Side-chain replacements in a minibinder against a molybdopterin synthase catalytic subunit

A tryptophan on a strand is the most distinctive residue of this site on the molybdopterin synthase catalytic subunit from Acetobacteraceae. Around it lie loops carrying a tyrosine and a glutamate, and helices contributing methionine and histidine. The binder was a helical protein of 90 residues. All structures and binding outcomes described here came from computational prediction, and none was measured.

Target sequence: MLKITVQYEDFDLNHEQAELLERCQHVGAVTAFTGLVRQDRDDRRTVKSLILQHYPGMTENHMRMAAEQAVKQFSLLGCTLIHRVGELGSGDQIVLVLTVSSHRKASLSATEFLIDWLKTEVPIWKKQVFTDGSEQWVEARKSDHAITQNWKDSLF

Starting binder sequence: SEEKEAEKLLKKIRKEAKKRVKYAEKKAKKLGDKKVIRYVKIYKDIYNRLEGVDAKQKYMVDQILKFLKMAWDYFKEEVKKAEKKKKKKQ

Here is the predicted structure of the unmutated complex.
Amino acid sequence: MLKITVQYEDFDLNHEQAELLERCQHVGAVTAFTGLVRQDRDDRRTVKSLILQHYPGMTENHMRMAAEQAVKQFSLLGCTLIHRVGELGSGDQIVLVLTVSSHRKASLSATEFLIDWLKTEVPIWKKQVFTDGSEQWVEARKSDHAITQNWKDSLF
Amino acid sequence: SEEKEAEKLLKKIRKEAKKRVKYAEKKAKKLGDKKVIRYVKIYKDIYNRLEGVDAKQKYMVDQILKFLKMAWDYFKEEVKKAEKKKKKKQ
Repeated sequence: MLKITVQYEDFDLNHEQAELLERCQHVGAVTAFTGLVRQDRDDRRTVKSLILQHYPGMTENHMRMAAEQAVKQFSLLGCTLIHRVGELGSGDQIVLVLTVSSHRKASLSATEFLIDWLKTEVPIWKKQVFTDGSEQWVEARKSDHAITQNWKDSLF
Repeated sequence: SEEKEAEKLLKKIRKEAKKRVKYAEKKAKKLGDKKVIRYVKIYKDIYNRLEGVDAKQKYMVDQILKFLKMAWDYFKEEVKKAEKKKKKKQ
């Protein structure tokens, strides 16, 4: 069971988990990851908000492809991916990754794969808006690309 | 220098991407298909980012090129579908 959504609205983890579990049989593990907007001072500036942009259709397709790969490689029973777009404030929820499996290792590994994959392989642009009014597009780090390559080497 | 070589490569890549924008616009106009037009718009948006990026931002360049390829692949797929649909009408 796959649910793949890009939306402006917030989501409720408990609701989404209950919905996914209702559709799955013989569940032994659920893993949930929620990404949040941090107030980090990466370059000595405080993040006020994060602006996210996507390409309708294309972004969802690549999220679905990632989820389908995770189901295949880790034998998931279900997966929900929700990514928000638009302007999000500090502490707001950005993304939900839910994975359901019969055994905990599968669910944990799949969630790690999906979190990493979303950073570099799914077309979403992120712009930081700082309290001083400056703006900066977020660039994926060298380490993020290396992690993605490790997954590509092990799964593809 | 490495910076000079990166700028040279980026200039070459921009030139090729611009040719693809022109080709894609012509195809979209000829076919008139909504999905073809959509992916041309997506490709052009990413191309504009390619035009604005500094060659020193090598990881941003890599992301732009990755997403540009994705949009191109969808464009090509939709062109094939639209051309098949047009032939059945004739």

The starting binder met the target with its second and third helices. From the second, I42, D45 and I46 surrounded target Y55, while R49 reached target Q53 and W125. From the third, F67 lay against target V122, P123 and W125, and M70, A71 and Y74 covered target M58. All replacements were in the binder, and each trial was compared with the working design, the best obtained up to that point.

In trial 1, Y39E/D45P/Q63Y made predicted binding much weaker. Y39 had rested on target M58, D45 had hydrogen-bonded to target Y55, and Q63 had only grazed the region around target W125. The variant could not be placed reliably, so its contacts are unknown. Proline lacks the amide hydrogen a helix needs and may have distorted the second helix.

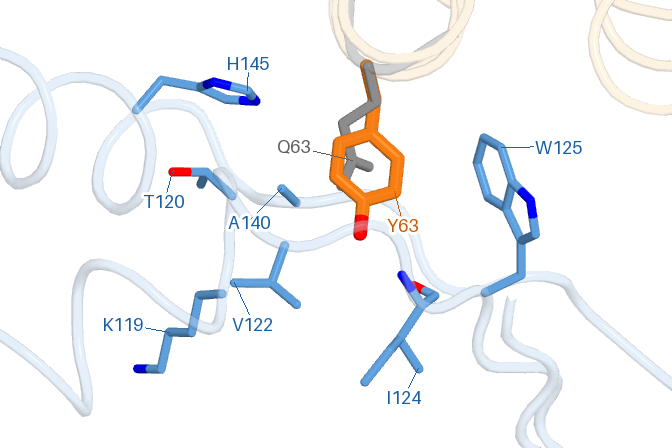
Q63Y overlaid on the earlier pose near target T120, I124 and W125, with the old side chain gray, the new one orange and target residues blue. Here and below, any dashes link polar atoms that lie close in one sampled model; the text counts only contacts that most of the models share.

Trial 2 tested R49K/M60L/Y74F, which tended to worsen modelled binding. K49 lay against target W125 and W137 but lacked the arginine's hydrogen bond to target Q53. L60 kept contact with target W137 and lost target E139. F74 packed as the tyrosine had but, having no hydroxyl, could not bond to target H62. These conservative replacements probably cost more in polar contacts than in packing.

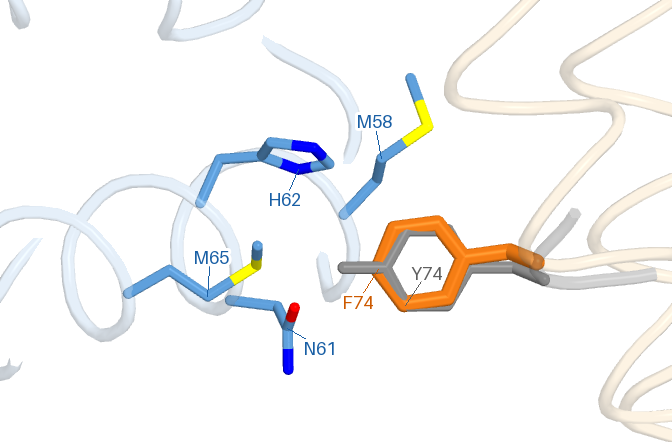
Y74F beside target M58, N61, H62 and M65.

According to the prediction, I42L/Y59F/F67Q in trial 3 left the binder far worse at holding the target. No dependable pose emerged. I42 had touched target Y55 and M58, and Y59 had lain along target E139, K142 and H145. Glutamine at 67 put a polar amide where a ring had covered target V122, P123 and W125, a plausible but unisolated cause.

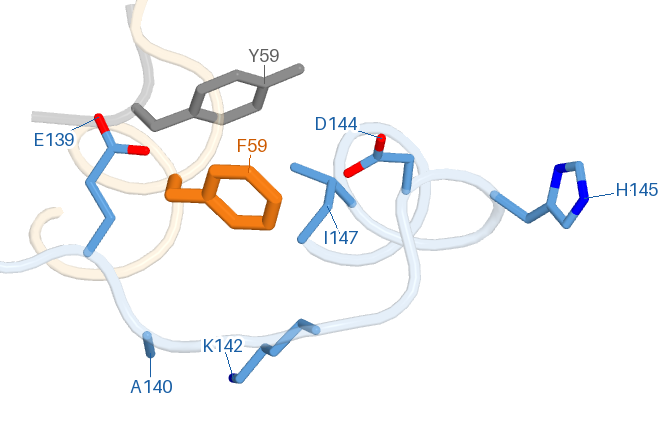
Y59F with target E139, K142 and H145.

In trial 4, the set D45T/K58R/F67V fell far below the working design in the prediction. The binder shifted, and T45 lost hold of target Y55. V67 met that tyrosine instead of the patch the phenylalanine had covered, perhaps being too small to fill it. R58 reached target D144, I147 and W151, where the lysine had only brushed target E139, but these new contacts evidently did not compensate.

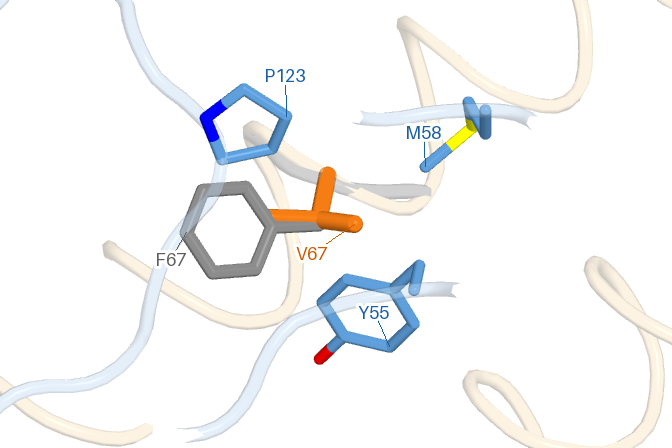
F67V near target Y55, M58 and P123, with the old binder overlaid on the new pose.

In trial 5, N38R's reverse, R38N, was combined with two other replacements, and R38N/I46L/Q63R improved predicted binding. N38 preserved the hydrogen bond to the backbone of target P56, and L46 touched target W125 as well as Y55. Where glutamine had barely made contact, R63 lay on target W125 and bonded to the backbone of target K119, T120, V122 and I124. Arginine's long reach and multiple donors suit a loop with exposed carbonyls, which may explain the gain, although it was not tested alone. This variant became the working design.

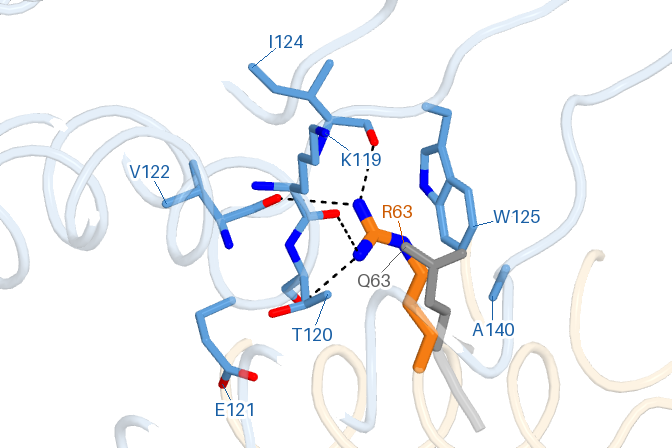
Q63R among target K119, T120, V122, I124 and W125.

D45E/R49Q/R63E, in trial 6, made computed binding weaker. E45 still touched target Y55 but no longer bonded to it. Q49 kept a hydrogen bond to that tyrosine while losing target Q53 and both tryptophans. E63 formed a salt bridge with target R141, but a carboxylate cannot donate to carbonyls, and the arginine's backbone bonds disappeared.

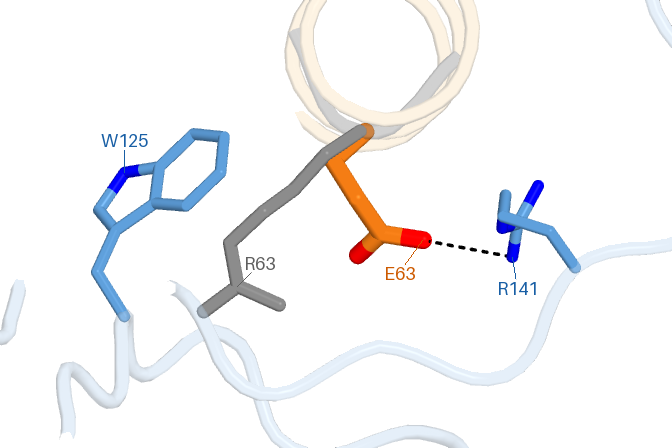
R63E with target W125 and R141, the old binder overlaid on the new pose.

Trial 7 introduced A6L/M60E/D62E, which tended to improve modelled binding. M60 had packed against target W125 and E139, whereas E60 kept the E139 contact and bonded to the backbone of target A140, presumably accepting from its amide. R63 exchanged its bonds to target K119 and I124 for one to the backbone of target V138. L6 made no steady target contact and E62 only grazed target H145, so the contacts point to position 60 without proving it responsible. All three replacements were carried into the working design.

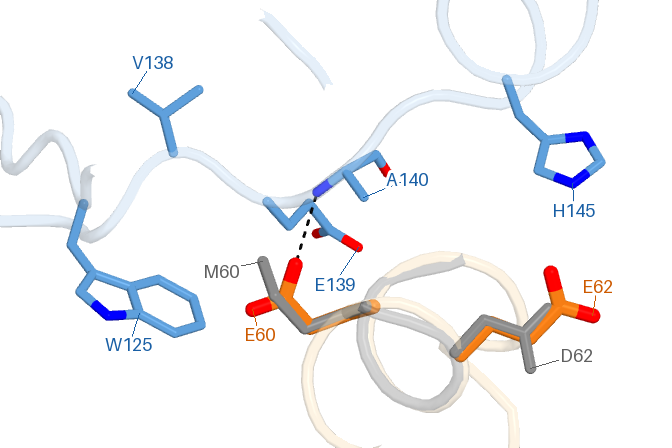
M60E and D62E near target W125, E139, A140 and H145.

The prediction for trial 8 was that E60I/R63A/A71S made the binder worse at holding the target. I60 and A63 still touched target E139 and W125, respectively, but neither side chain could form its predecessor's backbone bond. S71 stayed against target M58. The binder moved, bringing its first helix onto target T148, W151 and K152, possibly because those polar anchors were gone.

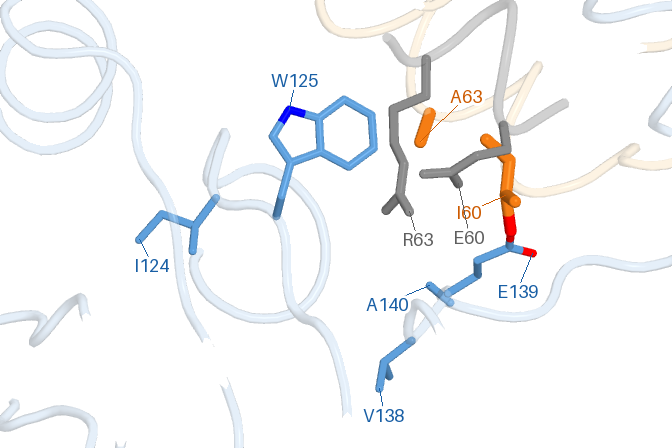
R63A and E60I beside target W125, V138, E139 and A140.

In trial 9, D45T/L46P/Y59N ranked far behind the working design in predicted binding, and gave no trustworthy pose. D45 and L46 had both contacted target Y55, and Y59 had spanned target A140, R141, K142 and H145. A proline within the helix and the loss of a broad ring were both likely liabilities.

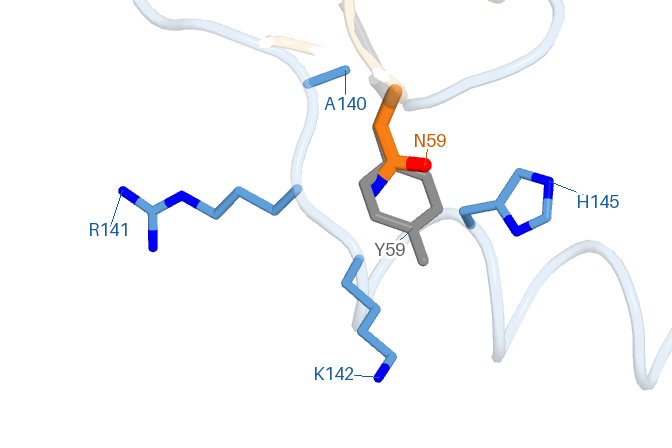
Y59N overlaid on the earlier pose by target A140, R141, K142 and H145.

Q57K/Y59F/E60L weakened predicted binding in trial 10. K57 formed a salt bridge with target E139 in place of the glutamine's hydrogen bond. F59 slid toward target S143 and I147, retaining K142, and L60 moved onto target W125, giving up the bond to target A140. The added charge pair apparently did not offset a looser hold on this loop.

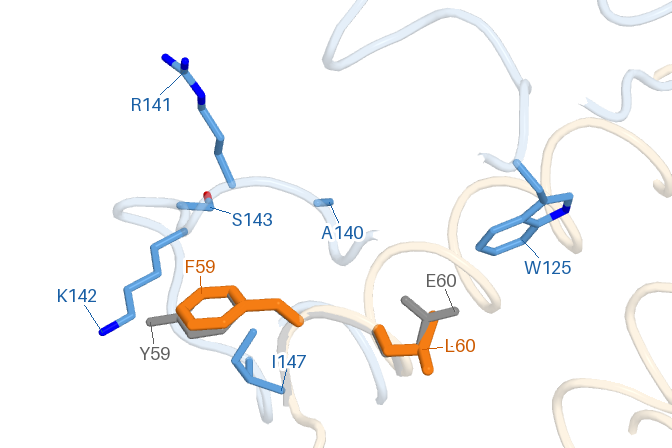
Y59F and E60L near target W125, A140, K142 and I147, with the old binder overlaid on the new pose.

In trial 11, D45V/Y59A/R63H made modelled binding much weaker. In a shifted pose, V45 scarcely reached target Y55, and A59 met target W137 instead of the stretch the tyrosine had covered. H63 stayed on target W125 but bonded to target Y55 rather than the V138 backbone, perhaps lacking arginine's reach. Binder F67 also lost target W125.

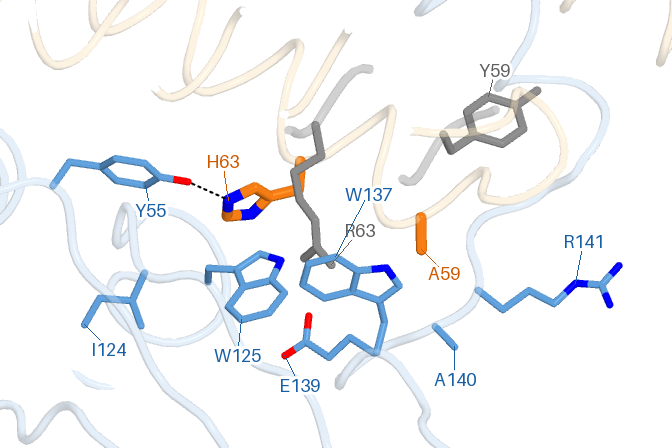
R63H and Y59A with target Y55, W125, W137 and A140.

Trial 12 examined R49K/Q57K/Y59L, which worsened computed binding greatly. K49 retained target W125 but lost target W137 and the hydrogen bonds to target Q53 and Y55. L59 kept target K142 and H145 but not A140 or R141, and K57 again paired with target E139. As in trial 2, lysine seemed a poor stand-in for arginine's flat, branched head.

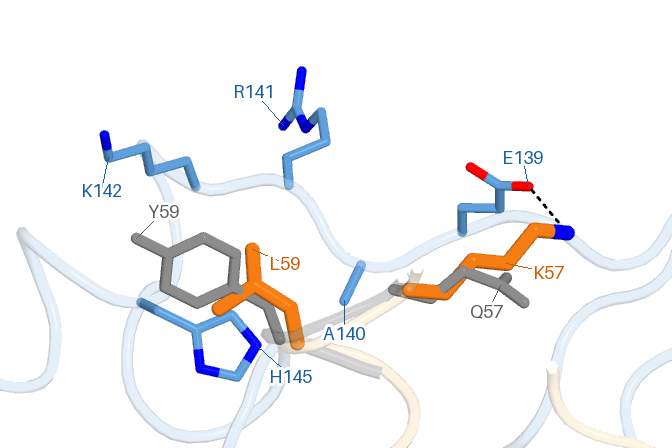
Y59L and Q57K beside target E139, K142 and H145.

According to the prediction, Y39F/R49Y/K66R in trial 13 left the binder much less able to hold the target. The pose changed, and position 39, previously marginal, now touched target Y55. Y49 lay on both target tryptophans but bonded to the target V138 backbone instead of Q53 and Y55. R66 kept the salt bridge with target E121, lost the bond to target T120 and sat near the like-charged target K152. Binder N38 and D45 also lost their hydrogen bonds, suggesting that the second helix had been displaced.

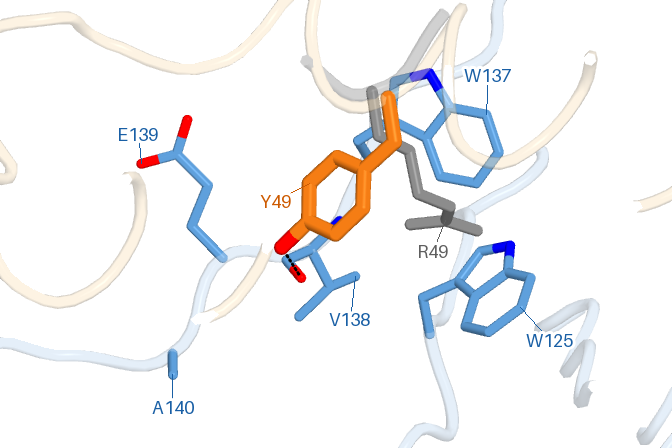
R49Y near target W125, W137 and V138, with the old binder overlaid on the new pose.

The set in trial 14, Y39Q/D45W/E60I, was predicted to underperform the working design by a wide margin. With no reliable placement, only the former contacts offer clues. Y39 had barely met the target, but tryptophan at 45 may have crowded target Y55, and isoleucine at 60 could not supply the bond to target A140.

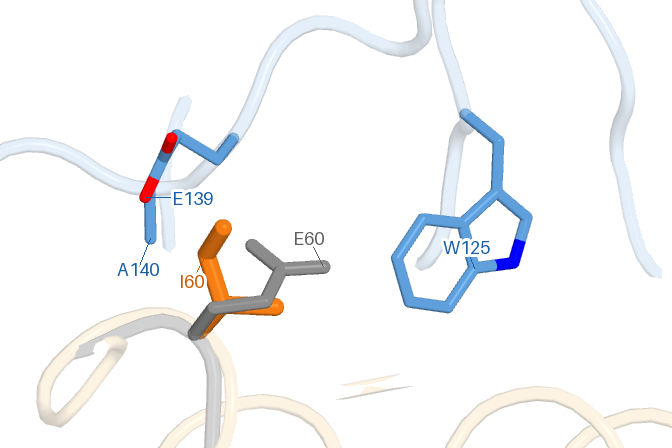
E60I overlaid on the earlier pose by target W125, E139 and A140.

In trial 15, N38K/R63S/M70K sharply weakened predicted binding, again leaving the pose uncertain. N38 and R63 had bonded to the target backbone at P56 and V138. M70 had packed against target M58 and H62, where burying a lysine's charge would probably be costly.

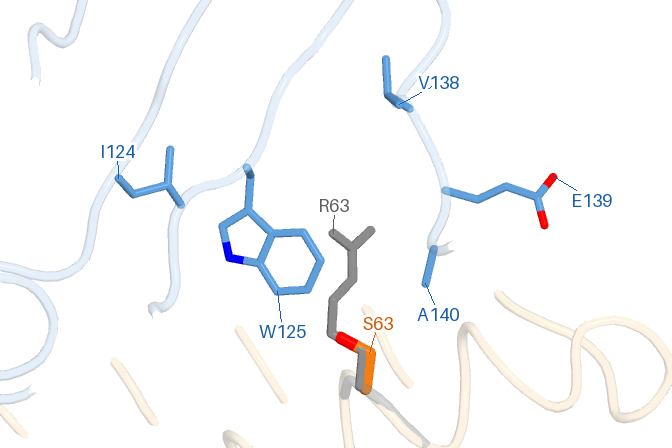
R63S overlaid on the earlier pose near target W125, V138 and A140.

L46M/R49A/F67L, in trial 16, made computed binding far weaker and yielded no credible complex. L46 had rested on target Y55, while R49 and F67 had both covered target W125. Shrinking these two together may have left too little surface against the tryptophan, besides removing the arginine's hydrogen bonds.

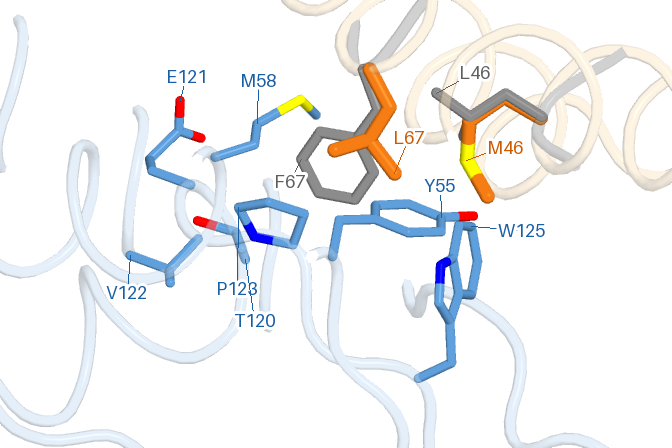
F67L and L46M overlaid on the earlier pose with target Y55, V122, P123 and W125.

Trial 17 tested D45L/L46V/R63S, which worsened modelled binding considerably. L45 and V46 still packed against target Y55, but the hydrogen bond from position 45 was gone, as were those from the unchanged R49. S63 only brushed target A140, having lost W125 and V138. Nonpolar contact with the tyrosine was apparently not enough.

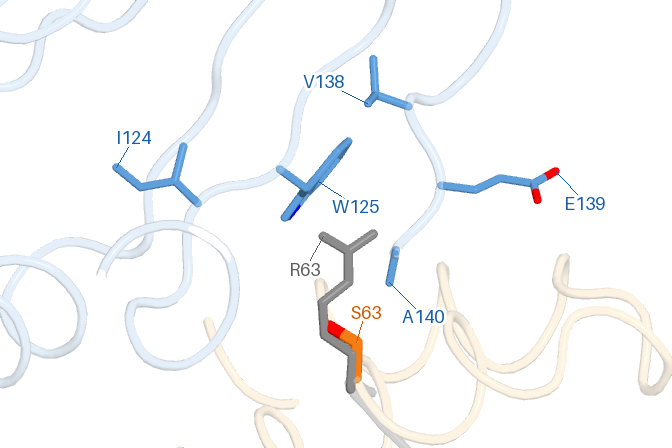
R63S beside target W125, V138 and A140.

In trial 18, L46I/R49I/R63I was predicted to make the binder far worse at holding the target. I46 still touched target Y55, and I49 and I63 both touched target W125, but the hydrogen bonds of both arginines vanished. The binder shifted, with its first helix meeting target W151 as in trials 8 and 11. The arginines therefore seemed to position the binder as well as cover the tryptophan.

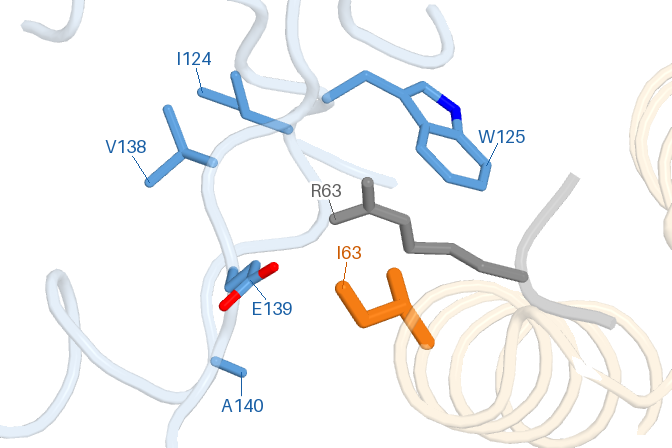
R63I near target I124, W125 and V138.

The best design overall was that of trial 7, carrying A6L/R38N/I46L/M60E/D62E/Q63R. It was predicted to bind better than the starting design, and its interface was modelled with confidence.

Final binder sequence: SEEKELEKLLKKIRKEAKKRVKYAEKKAKKLGDKKVINYVKIYKDLYNRLEGVDAKQKYEVERILKFLKMAWDYFKEEVKKAEKKKKKKQ

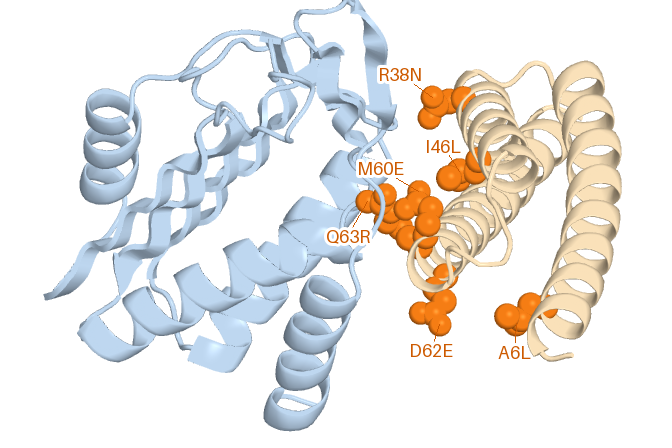
The whole final complex, with the target pale blue, the binder pale orange and side chains that differ from the start shown as orange spheres.

Because replacements always came in groups, preferences at single positions remain inferences. The predictions favor arginines at binder positions 49 and 63, which cover target W125 while donating hydrogen bonds, the first to target Q53 and Y55 and the second to loop backbone. They favor phenylalanine at 67 over target V122, P123 and W125, and aspartate at 45 bonded to target Y55, flanked by I42 and L46. Along the target loop from E139 to K142, they favor glutamine at 57, tyrosine at 59 and glutamate at 60. The favored design also covered target M58 with M70, A71 and Y74, and used N38, K66 and the Y74 hydroxyl for polar contacts with target P56, E121 and H62, respectively. The predictions argue against proline in the second helix, smaller or polar residues at 67, and trading hydrogen-bonding side chains for purely nonpolar ones, even where packing survives.